The site on this DUF4258 domain-containing protein poses a mixed chemical problem: nonpolar side chains on its strands and loops lie among acidic groups and exposed backbone, and the chain ends in a tryptophan. A binder has to cover the greasy parts while leaving the polar ones with partners. All structures and outcomes here are computed, not measured in an assay.

Target sequence: MVDPKIFQRPVDLGRDLLRTDEAERVIRQRAADTKNVEFRLHAFDRMEEREEQEALNTEDALDILRTGFVLAAPEKARNGWKCKVVKNILGNRDAGVVTIILTDSGALRILTVEWEDW

Starting design, a 94-residue helical minibinder: SIEAYRRIRRELIEVIGELMAEFPENDEAVSRLREAEQAVREDLSFEALNTAIGFALHLAKVLYEQEEDEDVKEFLLSIRDRAKDLRERLLAAH

Here is the predicted structure of the unmutated complex.
Amino acid sequence: MVDPKIFQRPVDLGRDLLRTDEAERVIRQRAADTKNVEFRLHAFDRMEEREEQEALNTEDALDILRTGFVLAAPEKARNGWKCKVVKNILGNRDAGVVTIILTDSGALRILTVEWEDW
Amino acid sequence: SIEAYRRIRRELIEVIGELMAEFPENDEAVSRLREAEQAVREDLSFEALNTAIGFALHLAKVLYEQEEDEDVKEFLLSIRDRAKDLRERLLAAH
């Protein structure tokens, strides 16, 4: 049962503060349609800079956006809200996607895909 | 085994409870932690436990990065270690 999600108010992105649960909801809603997810040219550069044999790809990033968590407070940026979505990948690895929730469109701009091990 | 999952759930609920107790004035964290606790009380599946463990681990990381009190940071490192242990045990039981 997903009662609270069915009746939740639209998120106001013009405010001075965006809560983590609100950002998470907006990101999941937008990422449900792949056309809303815009990868910048260098989004995967962190995968190449690490001397690791496994690299996350576009499908991994979409999965993180759709099912992960926003736990750090979103940061107001010029064109939206900068957020990090984190997810536990099966095994001992955790990953994150740094994205901007664009305020002037219904899109997400993906800045970086990175490993989030702690 | 279901017994292993029940033990993992019990310990996870303890971890979640300790996080809430350490940050009682952080309304957002407490609210999110209560939801995570309820989720695993209602669902003993691998996916529910794995999700809640990951949630607790990453929330503790965020709190650790913001914290200046060395005793609280040490507490958060212990939460990290316990959450990682629970994740390893869950994977082994799965």
């Amino acid at each position: 049962m997903v009662d609270p999600k069915i009746f939740q108010r639209p998120v106001d992105l013009g405010r001075d503060l965006l809560r983590t649960d609100e950002a998470e909801r907006v990101i999941r809603q937008r990422a449900a349609d792949t056309k809303n997810v815009e990868f910048r040219l260098h989004a995967f550069d962190r995968m190449e800079e690490r001397e690791e044999q496994e690299a996350l790809n576009t499908e991994d990033a979409l999965d993180i956006l759709r099912t992960g968590f926003v736990l750090a407070a979103p940061e107001k940026a010029r064109n939206g809200w900068k957020c990090k979505v984190v997810k536990n990948i099966l095994g001992n690895r955790d990953a994150g996607v740094v994205t901007i929730i664009l305020t002037d469109s219904g899109a997400l701009r993906i800045l970086t895909v990175e490993w989030e091990d702690w | 085994s279901i017994e292993a999952y029940r033990r993992i759930r019990r310990e996870l609920i303890e971890v979640i409870g300790e996080l809430m107790a350490e940050f009682p004035e952080n309304d957002e964290a407490v609210s999110r932690l209560r939801e995570a606790e309820q989720a695993v009380r209602e669902d003993l599946s691998f996916e529910a436990l794995n999700t809640a463990i990951g949630f607790a681990l990453h929330l503790a990381k965020v709190l650790y990065e913001q914290e200046e009190d060395e005793d609280v940071k040490e507490f958060l490192l212990s939460i990290r270690d316990r959450a990682k242990d629970l994740r390893e045990r869950l994977l082994a039981a799965h």

The binder's helix 2 meets the target around Thr20 and Glu24. Helix 3 crosses the target's Phe69, Leu71, Val86 and Asp94, and joins helix 4 in surrounding the target's Trp118. Each variant mutates the incumbent, the best design so far, and is compared with it.

Arg32Phe may render the binder far less potent than the incumbent, by prediction. On helix 2, the arginine forms a salt bridge with the target's Glu24 and hydrogen bonds to its Thr20 and Val70 backbone. Phenylalanine only rests against the target's Thr20 and Asp21, and its ring cannot replace those polar links.

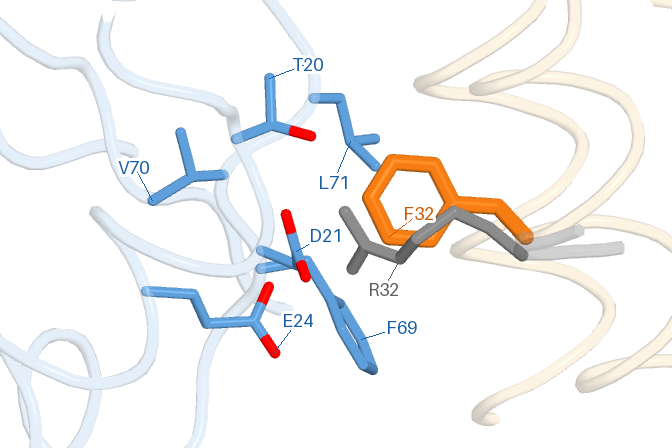
Arg32Phe near the target's Thr20, Glu24 and Val70, with the old side chain gray, the new one orange and target residues blue. Throughout, dashed lines are the polar contacts of just the one model drawn; the discussion ignores those that don't recur across predictions.

Arg32Leu with Tyr64Trp is a large predicted regression. No reliable binding arrangement emerges. Leucine cannot supply the arginine's polar bonds, and tryptophan adds bulk where helix 3 meets the target's Trp118; either could be responsible.

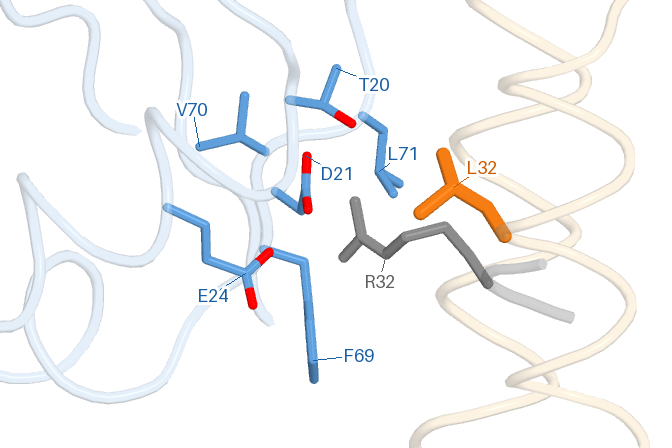
Arg32Leu near the target's Thr20, Glu24 and Val70.

Relative to the incumbent, Lys61Leu with Arg80Asp is expected to bind far worse. The complex is too uncertain to read. Both original residues lie against the target's Trp118, and Lys61 also bonds to the side chain and backbone of its Glu116. Removing two positive charges and adding a negative one plausibly suits this acidic tail poorly.

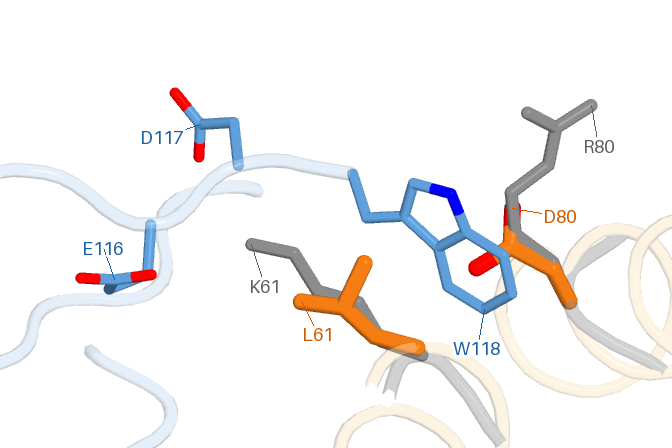
Lys61Leu and Arg80Asp, laid onto the earlier design's pose, beside the target's Glu116, Asp117 and Trp118.

Ala60Val with Arg80Phe sharply weakens predicted affinity. Both positions flank the target's Trp118, from helices 3 and 4 respectively. A branched side chain and a rigid ring may crowd the indole, but without a dependable model this remains a guess.

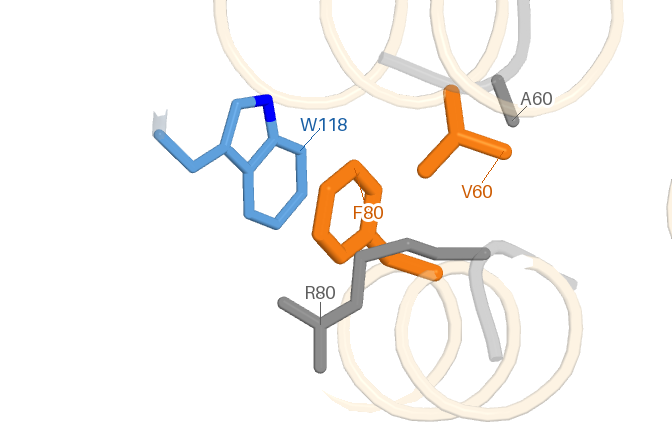
Ala60Val and Arg80Phe around the target's Trp118.

Leu76Glu with Arg80Ala may make the binder much less potent, by the same computation. Placement is again unresolved. On helix 4, Leu76 only grazes the target's Trp118, while Arg80 lies against it. Alanine offers less cover and glutamate brings charge near an acidic tail, but their effects cannot be separated.

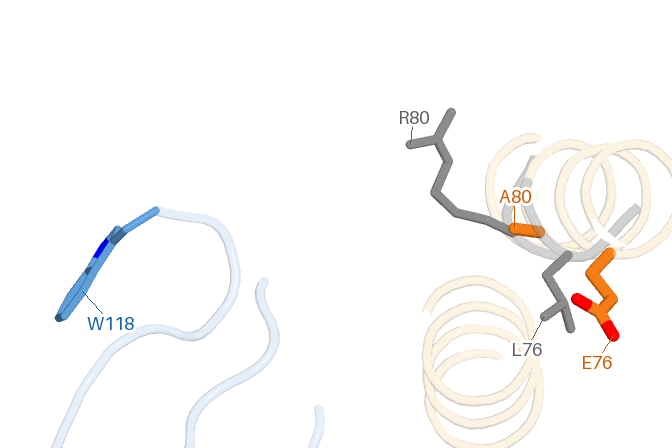
Leu76Glu and Arg80Ala beside the target's Trp118.

His58Arg with Arg80Lys registers as a predicted step back. On helix 3, histidine touches the target's Val86 and hydrogen bonds to its Asp94. Arginine adds contact with the target's Leu71 and salt bridges to its Asp94 and Glu116, while the binder's Lys61 loses its own bridge to Glu116. Lys80 keeps the contact with the target's Trp118.

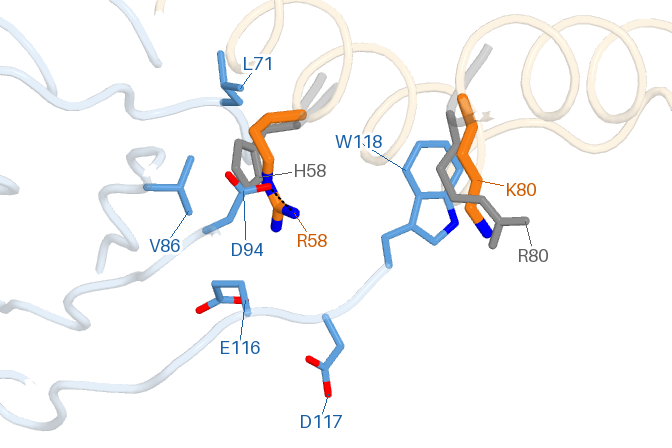
His58Arg and Arg80Lys with the target's Val86, Asp94, Glu116 and Trp118.

Against the incumbent, Glu28Lys with Phe55Tyr is modelled to bind worse. Tyrosine preserves helix 3's packing on the target's Phe69 and Leu71. On helix 2, lysine relieves a like-charge approach to the target's Asp21 but gives up glutamate's hydrogen bonds to Thr20. That loss is the more visible explanation, though the added hydroxyl could contribute.

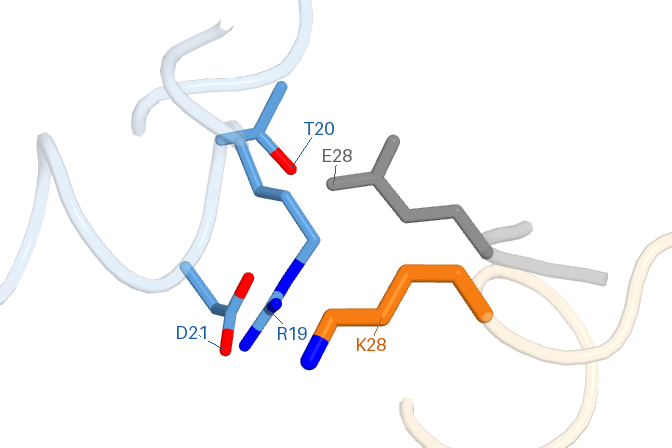
Glu28Lys near the target's Arg19, Thr20 and Asp21.

Phe55Glu with Arg87Tyr greatly lowers computed affinity. No trustworthy complex forms. Glutamate puts a charge where phenylalanine covered the target's Phe69 and Leu71, and tyrosine cannot keep helix 4's salt bridge to the target's Asp94. Both are plausible liabilities.

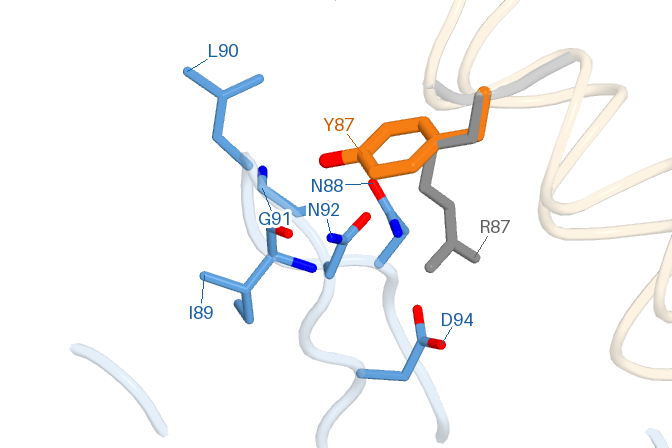
Arg87Tyr, laid onto the earlier design's pose, near the target's Asn88 and Asp94.

His58Arg alone is predicted to leave the binder less potent. Arginine again trades histidine's hydrogen bond for salt bridges to the target's Asp94 and Glu116, so the contacts do not explain the decline. A long, charged side chain may be costly to bury beside the target's Leu71 and Val86.

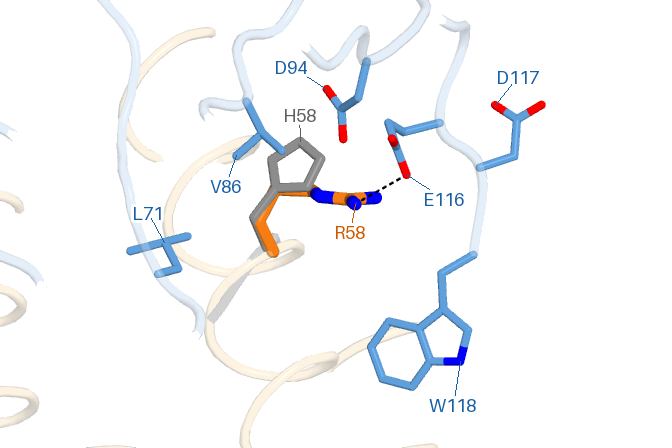
His58Arg among the target's Leu71, Val86, Asp94 and Glu116.

Leu77Val brings essentially no predicted change. The shorter side chain on helix 4 no longer steadily reaches the target's Trp118, suggesting that this contact is dispensable. The starting design remains the incumbent.

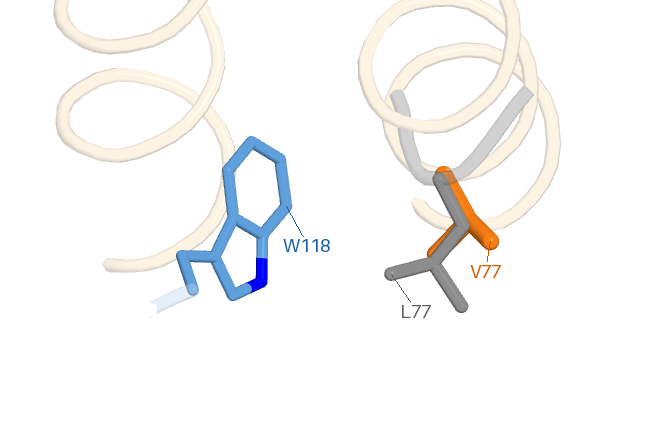
Leu77Val beside the target's Trp118.

Gln66Glu with Arg80Lys is expected to bind better than the incumbent. Position 66 on helix 3 has no lasting target contact in either form, and lysine lies against the target's Trp118 as arginine did. Elsewhere, the binder's Glu28 gains a hydrogen bond to the target's Asp21 backbone. The local contacts do not explain the gain, and both mutations carry forward.

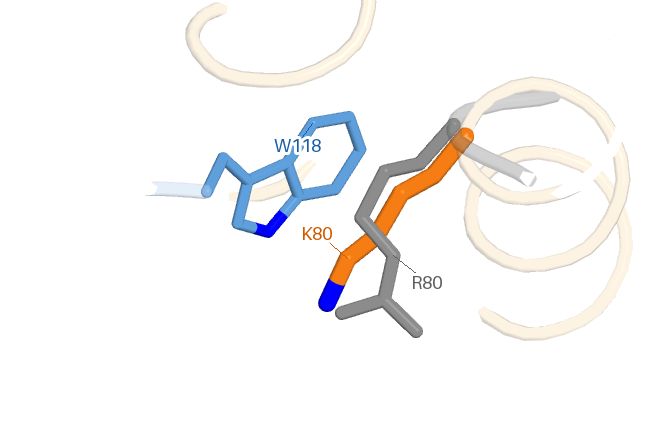
Arg80Lys beside the target's Trp118.

His58Met with Leu91Gln improves predicted affinity. Methionine keeps contact with the target's Val86 and Asp94 without histidine's hydrogen bond. On helix 4, leucine only brushed the target's Asn92, whereas glutamine hydrogen bonds to its Gly91 backbone. Flexible packing, the new bond or both may help, despite the binder's Lys61 losing a bond to the target's Asp117 backbone. The pair joins the incumbent.

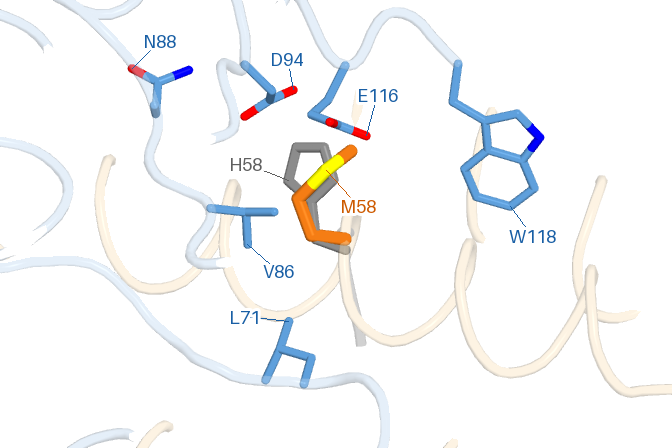
His58Met near the target's Leu71, Val86 and Asp94.

Leu57Ala with Val62Asn may leave the binder far less potent, the prediction suggests. On helix 3, alanine scarcely reaches the target's Trp118, and asparagine retains contact with the target's Leu71 but not Ala72. Some contacts appear elsewhere, but the binder's Asn50, Lys84 and Arg87 lose polar links. Thinner nonpolar packing may unsettle the wider interface.

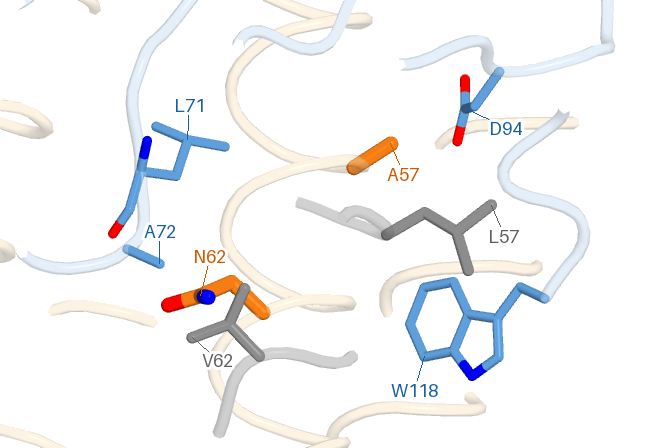
Leu57Ala and Val62Asn with the target's Leu71, Ala72 and Trp118.

Arg32Tyr with Gln91Leu is a steep computed regression. Tyrosine hydrogen bonds to the target's Glu24 and Val70 backbone and touches its Leu71, but loses the salt bridge and the Thr20 bond. Leucine swaps the bond to the target's Gly91 for packing on Asn92. All the replacements at binder position 32 remove its charge, which points to that charge mattering, although the second mutation clouds this case.

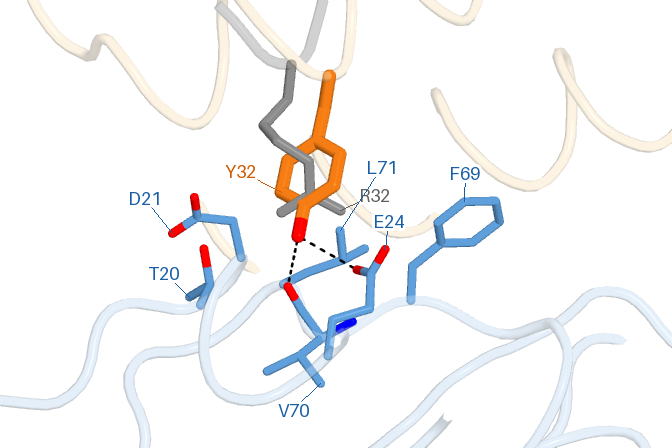
Arg32Tyr near the target's Thr20, Glu24, Val70 and Leu71.

Compared with the incumbent, Gly54Phe is predicted to bind better. Glycine on helix 3 hardly touches the target's Asp94, while the ring reaches its Phe69, Val86, Lys87, Asn88 and Asp94, apparently filling vacant space. The binder's Arg32, Phe46 and Leu59 gain packing; Thr51 and Met58 lose some, and Arg32 gives up its bond to the target's Thr20. Phe54 carries forward.

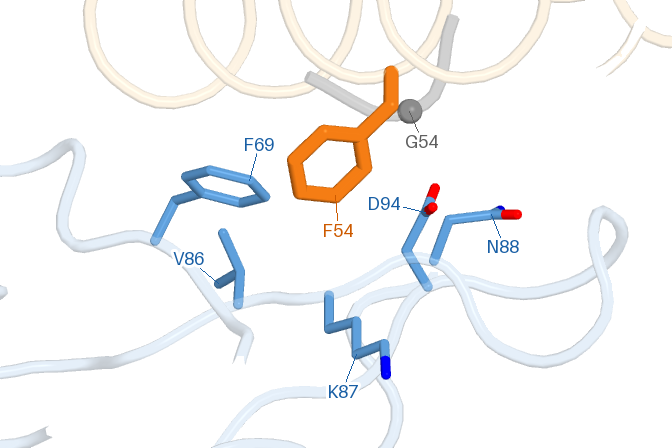
Gly54Phe against the target's Phe69, Val86, Lys87, Asn88 and Asp94.

Phe54Val greatly weakens modelled affinity. Valine reaches only the target's Asn88, and the packing gained by the binder's Arg32, Phe46 and Leu59 disappears. Nonpolar character alone seems insufficient here without the ring's reach.

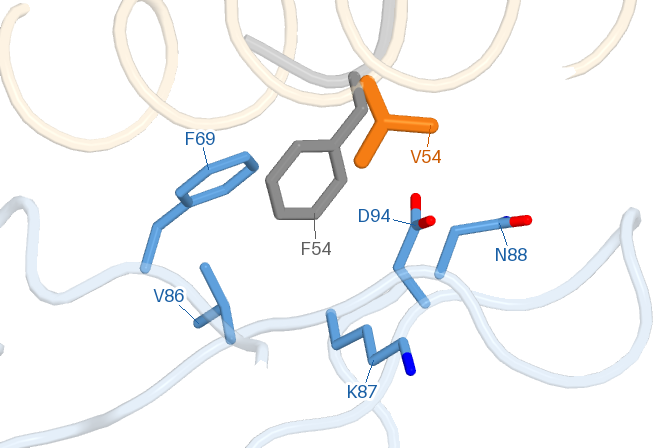
Phe54Val against the target's Phe69, Val86, Lys87, Asn88 and Asp94.

The best design overall carries Gly54Phe, His58Met, Gln66Glu, Arg80Lys and Leu91Gln. It has a confidently modelled interface and is predicted to bind far better than the start.

Final design: SIEAYRRIRRELIEVIGELMAEFPENDEAVSRLREAEQAVREDLSFEALNTAIFFALMLAKVLYEEEEDEDVKEFLLSIKDRAKDLRERLQAAH

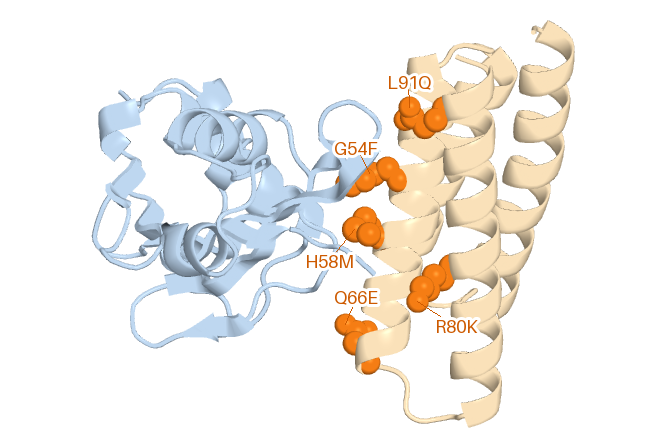
The final complex, with the target pale blue, the binder pale orange and side chains that differ from the start as orange spheres.

The predictions favor a nonpolar center on helix 3, held by polar links at its edges. The clearest preferences, from single mutations, are a large ring at binder position 54 over the target's Phe69 and Val86, and arginine at 32 facing the target's Glu24. They disfavor glycine or valine at 54, phenylalanine at 32 and arginine at 58, despite its salt bridges.

Paired mutations give softer guidance. They favor keeping the binder's Phe55 and Val62 over the target's Leu71, with methionine at 58, and keeping Leu57, a small Ala60 and long basic side chains at 61 and 80 around the target's Trp118. At the edges, the binder's Glu28, Arg87 and Gln91 supply polar partners for the target's Thr20, Asp94 and Gly91 backbone. Position 77 tolerates a shorter side chain, but the predictions argue against stripping positive charge or adding bulk around the target's acidic tail.